Substitutions in a nanobody against elongation factor 1-beta

The target was elongation factor 1-beta from Candidatus Micrarchaeota.

Target sequence: MGTAAVIIKVFPESPEMLEKVKCSIQNELKPYKLEEEEVAFGMKALKVTILVKDSSGGSDIEEKLKKIPGVSEVQTEEVTLI

Starting nanobody, numbered sequentially along the chain: QVQLVETGGGLVQPGGSLRLSCTASGYPASFYIDNWVRQAPGKGLEWLSGIFHRSGSKYYVDSVKGRFTISRDNAKNTLYLQMNSLQPDDTAVYFCARVDFGPGGGEYEYWGQGTQVTVSS

The two are predicted to dock like this:
């Protein structure tokens, strides 16, 4: 049993909501890393890295992220043991 | 692999309306964003609007807000663009485009062939 890095892409409802969502994620989940990422057509998403001791914890993280005001979509991209 | 086909373009008078359709076929990803993009004569591509497949959240470039409405019919796998109050500046080839988000974070773009919209008296 080891530590996993769970990488989740988070899409805001609108470009105007990006900063509010970013602040909410930082405060509520305190992720290991939080980055802006360019996606197609100049849209931005947030790439959220969270460390968990159990790789199955990623689904709970998605539910928490979906409840944040201003979040439109979330998608777990990767689970990597470290 | 996704294939996109636009229909509904044509000639319309200034102030008129058109509804564009984009029908998707093929094997869809679990998450994608559908978009409308246009190219006016002698100009580059201009992104107009997008809709998130799962949430249905919509956004628009400022120049078309209030005039254009993006929507989807998931049962028909069809994307729509309702265009109202059309002006000569809206004359362009209109494309639908899909951005798929696959496992492992891959992004893939798919494009239709385009449909001509001409706004002229």

All structures and binding outcomes were predicted by computation, and none was measured.

The first trial combined p.Phe31Met, p.Arg54Glu and p.Gly105Pro. Scoring them suggested poorer binding than in the starting design, which was retained. The new complex could not be modelled reliably, leaving only the old contacts to interpret. Binder Phe31 had rested against target Phe11, Glu73 and Gln75, while binder Gly105 had made little contact. Binder Arg54 had formed a salt bridge with target Glu73, so reversing its charge may have turned attraction into repulsion.

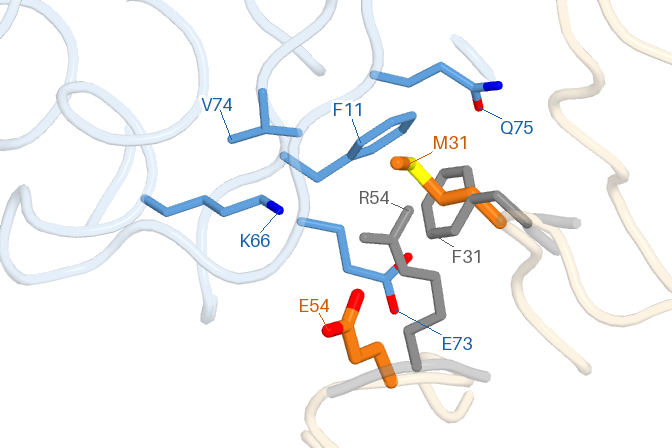
The substitutions p.Phe31Met and p.Arg54Glu, with old side chains in gray, new ones in orange and target residues, including Phe11, Glu73 and Gln75, in blue. Only one of the repeated predictions is pictured each time, with dashes for its possible hydrogen bonds; the text counts only contacts that most of the models share.

The second trial brought in p.Phe31Val, p.Ser57Thr and p.Glu107Tyr. According to the model, they likely had little net effect on binding, and they were not kept. The short Val31 reached target Gln75 but lost Phe11 and Glu73, and binder Tyr107 gave up a salt bridge to target Lys9 and packing against Val39. Binder Thr57 added packing against target Glu13 and Ser72, possibly offsetting those losses.

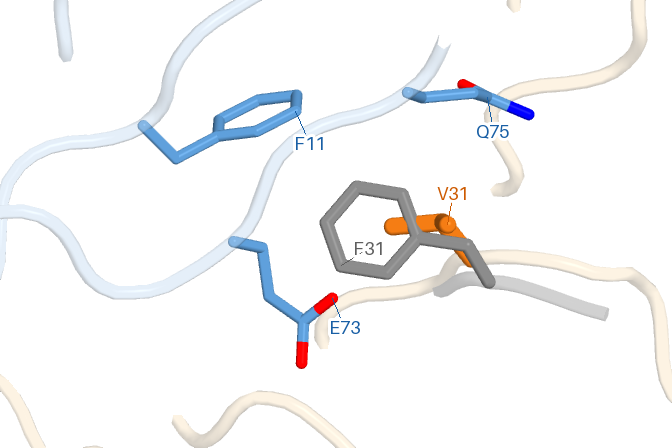
The substitution p.Phe31Val beside target Phe11, Glu73 and Gln75.

When p.Phe31Leu was introduced alone in the third trial, predicted binding improved greatly, making this the best design so far. In CDR1, leucine met the same target residues as phenylalanine had: Phe11, Glu73 and Gln75. Elsewhere, binder Lys65 gained a salt bridge with target Glu16, and binder Glu107 a hydrogen bond to the backbone of target Ala40. A smaller hydrophobic side chain that still spanned the patch may have let the nanobody settle more favorably.

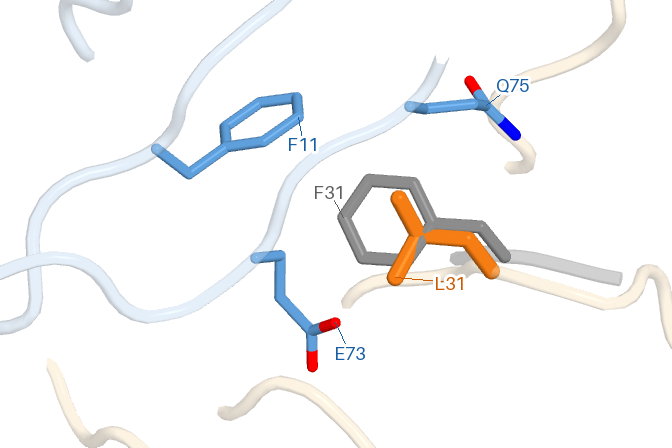
The substitution p.Phe31Leu beside target Phe11, Glu73 and Gln75.

Swapping in p.Asn35Arg, p.Phe52Ile and p.Pro103Thr in the fourth trial gave a much weaker predicted binder, which was discarded. Binder Asn35 had lain against target Phe41, whereas the longer arginine met Ala40 and Met43. Binder Ile52 kept target Glu73 but lost Phe11, and binder Ser55 lost its hydrogen bonds to that glutamate. Binder position 103 remained peripheral. Disturbed packing around the target's two phenylalanines was a plausible cause, though no single substitution could be blamed.

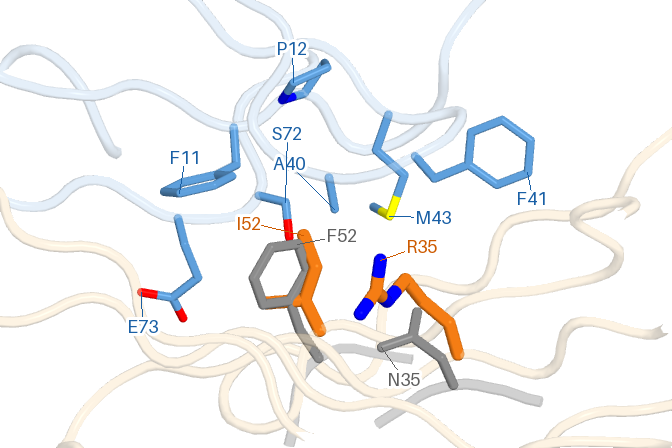
The substitutions p.Phe52Ile and p.Asn35Arg among target Phe11, Ala40, Phe41, Met43 and Glu73.

The fifth trial made p.Ile33Leu, p.Ser57Thr and p.Pro103Tyr. Scoring suggested better binding, and all three were carried forward. Binder Leu33 lay against target Met43, as isoleucine had. Binder Thr57 preserved serine's hydrogen bond to target Ser72 while adding packing against Glu13 and Ser72, and binder Tyr103 leaned on target Glu77, which proline had only grazed. Binder Ser30 also gained a hydrogen bond to target Gln75, although the salt bridge to target Glu16 disappeared. The added packing may have outweighed the losses.

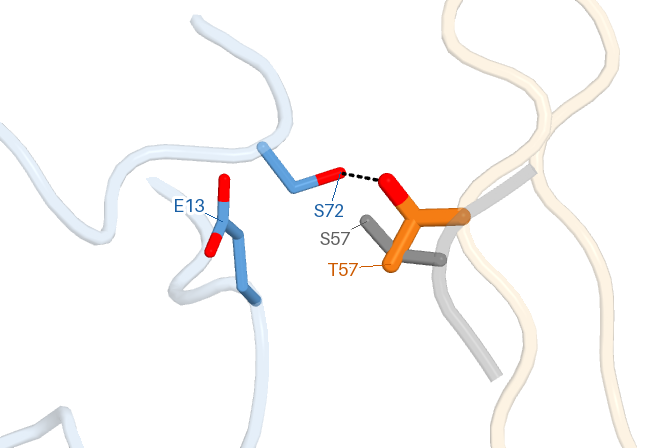
The substitution p.Ser57Thr beside target Glu13 and Ser72.

The sixth trial tested p.Arg54Asn, which by the model's account likely diminished binding, so arginine stayed. From CDR2, Arg54 had made a salt bridge with target Glu73 and a hydrogen bond to the backbone of target Val74. Asparagine made neither and scarcely reached the glutamate, suggesting that this position benefited from length and positive charge.

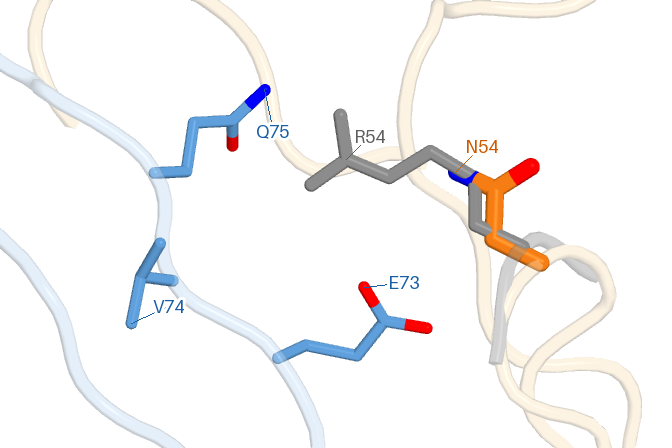
The substitution p.Arg54Asn near target Glu73, Val74 and Gln75.

When p.Leu31Phe, p.Thr57Ser and p.Gly106Thr were introduced into the best design so far in the seventh trial, predicted binding fell sharply, and they were dropped. Binder Phe31 had the same partners as leucine, Ser57 kept only its hydrogen bond, and position 106 still made no lasting contact. However, binder Ser30 and Phe101 both lost hydrogen bonds to target Gln75, and Phe101 left target Val39. Taken with the third trial, this suggested that a ring at binder position 31 unsettled its surroundings.

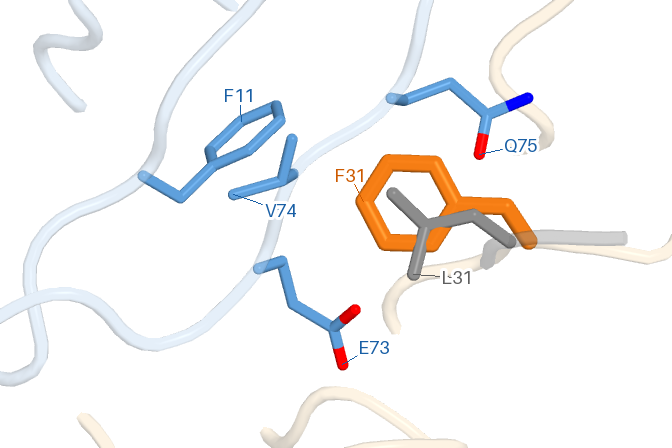
The substitution p.Leu31Phe near target Phe11, Glu73, Val74 and Gln75.

With p.Ser30Asp, p.Gly102Leu and p.Glu109Ile swapped in for the eighth trial, the nanobody ended up a stronger predicted binder and became the best design so far. The contacts did not readily explain why. Binder Asp30 lost the hydrogen bond to target Gln75, which binder Leu102 only brushed. Binder Ile109 skimmed target Ala40, as glutamate had, and now Phe41 too. Meanwhile, binder Glu107 traded its salt bridge with target Lys9 for packing against Ala40. Removing a charge beside the nonpolar Ala40 and Phe41 may have helped.

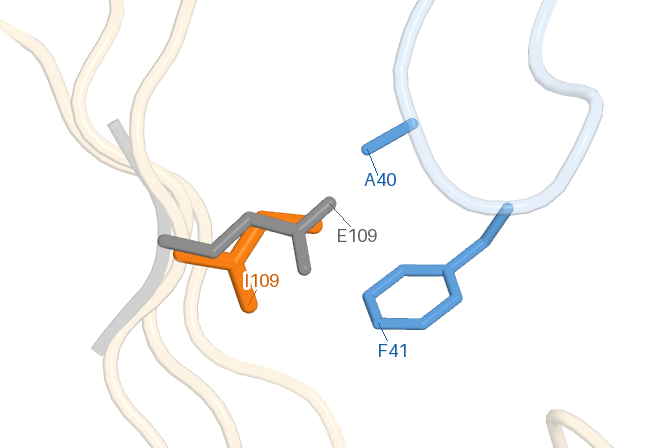
The substitution p.Glu109Ile beside target Ala40 and Phe41.

Scoring p.Thr57Ser alone in the ninth trial suggested essentially unchanged binding, and threonine was retained. Serine kept the hydrogen bond to target Ser72 but lost the packing against Glu13 and Ser72, while binder Phe52 gained contact with target Met43. Threonine's extra methyl group thus seemed dispensable, which pointed toward the accompanying substitutions as the causes of change in the fifth and seventh trials.

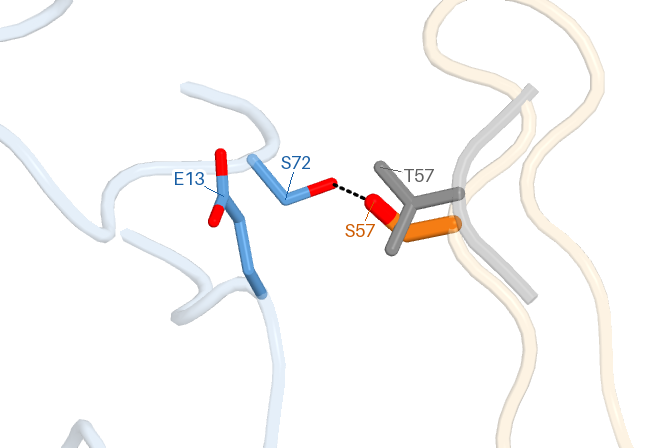
The substitution p.Thr57Ser beside target Glu13 and Ser72.

The tenth trial tested p.Phe52Val. The model indicated that it likely diminished binding greatly, and it was rejected. The CDR2 phenylalanine had contacted both Phe11 and Glu73 of the target, but valine reached only Glu73. Binder Ser55 also lost its hydrogen bonds to that glutamate. The same losses had accompanied isoleucine in the fourth trial, so the ring probably both supplied aromatic packing and positioned the loop for hydrogen bonding.

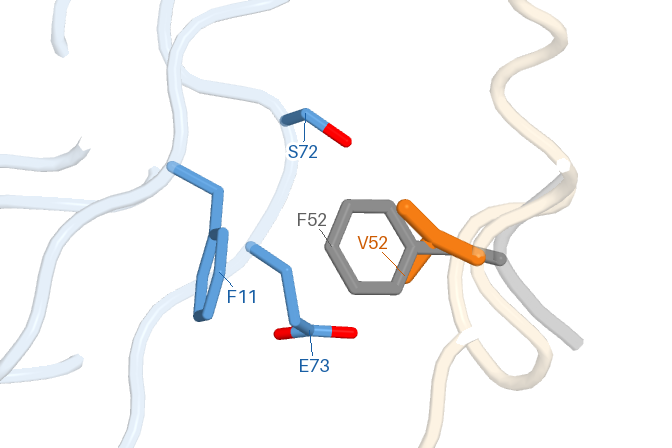
The substitution p.Phe52Val near target Phe11, Ser72 and Glu73.

When p.Ile109Tyr was introduced in the eleventh trial, predicted binding was left about the same, so isoleucine remained. Tyrosine settled against target Phe41, which isoleucine had hardly reached, and target Ala40 gained contact with binder Phe101 while losing it with binder Glu107. Since the nanobody already surrounded that target phenylalanine, further packing may have had little to add.

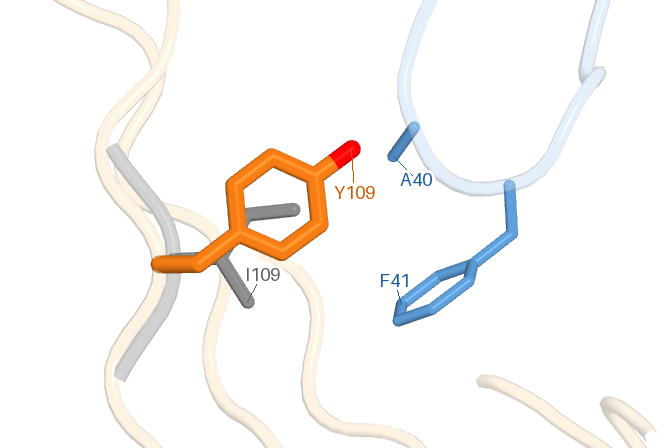
The substitution p.Ile109Tyr beside target Ala40 and Phe41.

Swapping in p.Leu33Ile, p.Tyr59Leu and p.Gly105Tyr for the twelfth trial produced a far weaker predicted binder, which was set aside. Binder Ile33 still met target Met43, and binder Tyr105 found no stable partner where glycine had grazed target Glu77. The clearest loss was at binder Tyr59, which had hydrogen-bonded to the backbone of target Pro12 and lain against Glu13 and Met43. Leucine, shorter and lacking a hydroxyl, made only glancing contacts. This may have caused the decline, although losing a flexible CDR3 glycine could also have contributed.

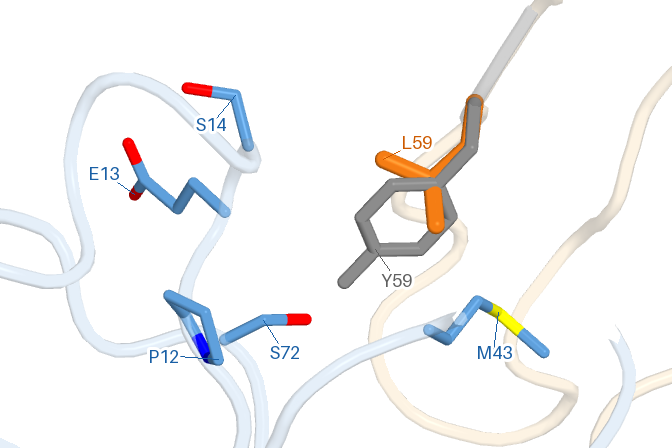
The substitution p.Tyr59Leu near target Pro12, Glu13, Ser14 and Met43.

Scoring p.Val99Trp in the thirteenth trial suggested much poorer binding, and valine was kept. This CDR3 valine had fitted against target Ala40 and Phe41, whereas tryptophan lay against Val39 and Ala40. Binder Glu107 lost its packing against the latter pair, along with its hydrogen bond to the Ala40 backbone. The bulky indole appeared to have displaced a useful neighbor.

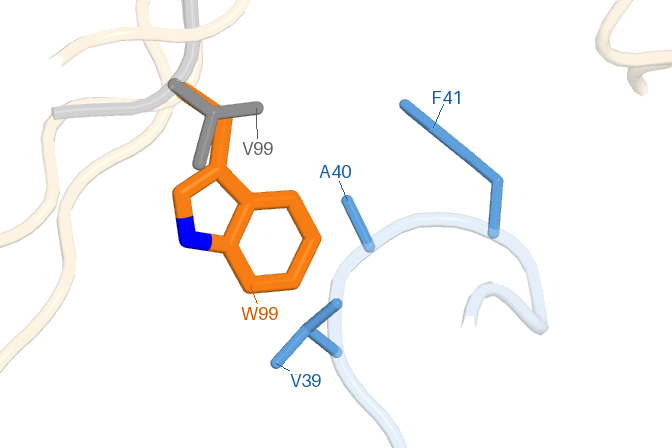
The substitution p.Val99Trp beside target Val39, Ala40 and Phe41.

The fourteenth trial combined p.Thr57Ile, p.Phe101His and p.Glu107Gln. Judging by the model, they likely diminished binding severely, and none was adopted. No dependable binding arrangement emerged, so any explanation was tentative. Isoleucine lacked the hydroxyl with which binder Thr57 had bonded to target Ser72. Histidine was smaller and more polar than binder Phe101, which had covered target Phe11 and Val39. Glutamine removed the charge of binder Glu107, previously positioned against target Val39 and Ala40.

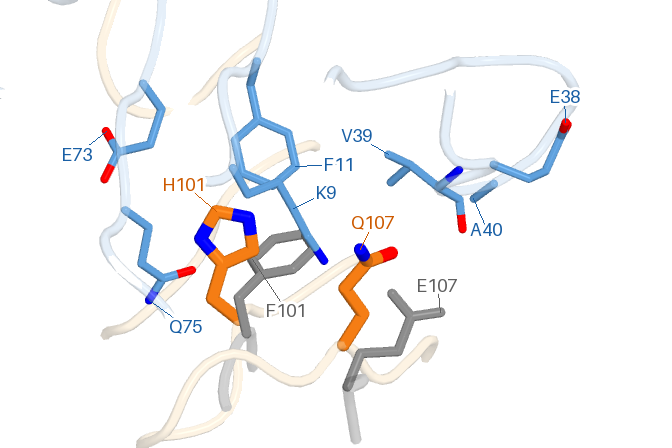
The substitutions p.Glu107Gln and p.Phe101His among target Lys9, Phe11, Val39, Ala40 and Gln75.

When p.Phe52Asp was introduced in the fifteenth trial, predicted binding weakened greatly, and phenylalanine stayed. Aspartate gave up the packing against target Phe11 and Glu73, instead hydrogen-bonding to target Ser72 and lying close to the similarly charged Glu13. The whole nanobody shifted, and its Leu31 lost target Phe11, Glu73 and Gln75. This supported an anchoring role for the ring, with charge repulsion as a possible further penalty.

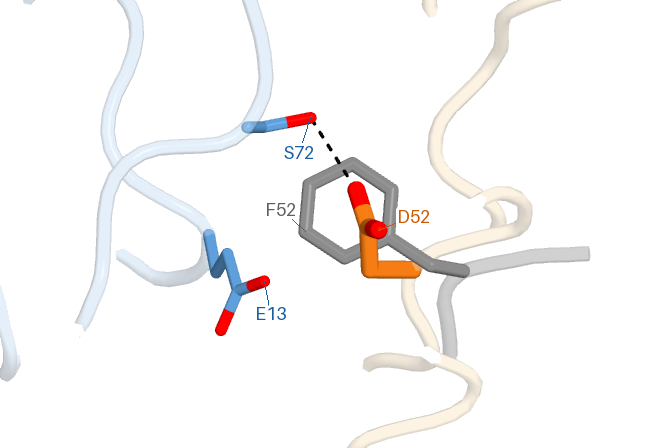
The substitution p.Phe52Asp near target Glu13 and Ser72, with the old binder superimposed on the new pose.

With p.Thr57Glu, p.Tyr59Leu and p.Tyr103Glu swapped in for the sixteenth trial, the nanobody ended up a much weaker predicted binder and was not kept. Binder Glu57 lost the hydrogen bond to target Ser72 and brought negative charge near target Glu13. Binder Leu59 again lacked tyrosine's hydrogen bond and packing, and binder Glu103 lost a faint contact with target Thr76 and Glu77. Repulsion and missing hydrogen bonds probably both mattered, but their shares could not be separated.

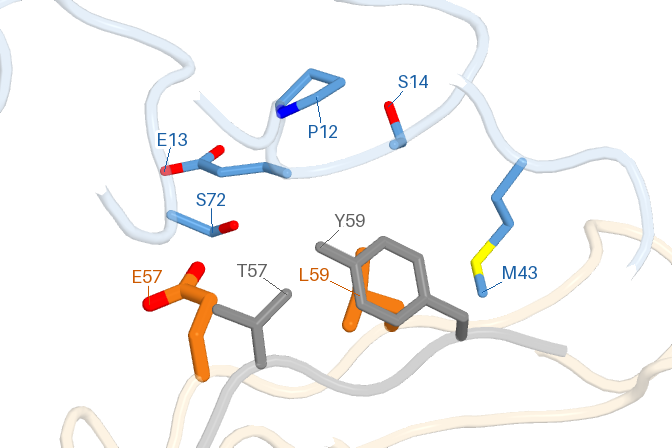
The substitutions p.Tyr59Leu and p.Thr57Glu among target Pro12, Glu13, Ser14, Met43 and Ser72.

The best design overall came from the eighth trial and was predicted to bind far better than the starting nanobody, with a confidently modelled interface. It carried p.Ser30Asp, p.Phe31Leu, p.Ile33Leu, p.Ser57Thr, p.Gly102Leu, p.Pro103Tyr and p.Glu109Ile.

Final sequence: QVQLVETGGGLVQPGGSLRLSCTASGYPADLYLDNWVRQAPGKGLEWLSGIFHRSGTKYYVDSVKGRFTISRDNAKNTLYLQMNSLQPDDTAVYFCARVDFLYGGGEYIYWGQGTQVTVSS

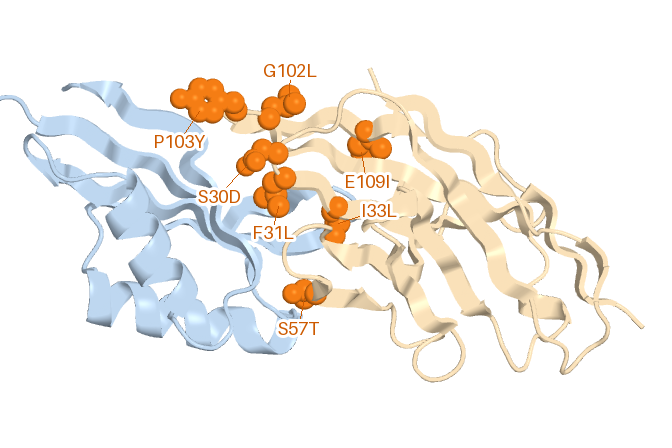
The whole final complex, with the target in pale blue, the binder in pale orange and side chains that differ from the start as orange spheres.

The predictions favored a binder that covered the target's Phe11 and Phe41 with suitably sized, mostly hydrophobic side chains. Around Phe11, this meant leucine at binder position 31 and phenylalanines at 52 and 101. Around Phe41, it meant a compact binder Val99 alongside Asn35, Val37, Trp47, Ala97 and Trp111. The favored polar contacts joined binder Arg54 and Ser55 to target Glu73, a serine or threonine at binder position 57 to target Ser72, and binder Tyr59, Gly104 and Glu107 to the target backbone. Binder position 109 accepted isoleucine or tyrosine. The predictions argued against phenylalanine at binder position 31, smaller side chains at 52, loss of arginine at 54 and great bulk at 99. Less certainly, because these came in combinations, they also disfavored leucine at 59, a more polar residue at 101 and acidic side chains facing target Glu13 or Glu73.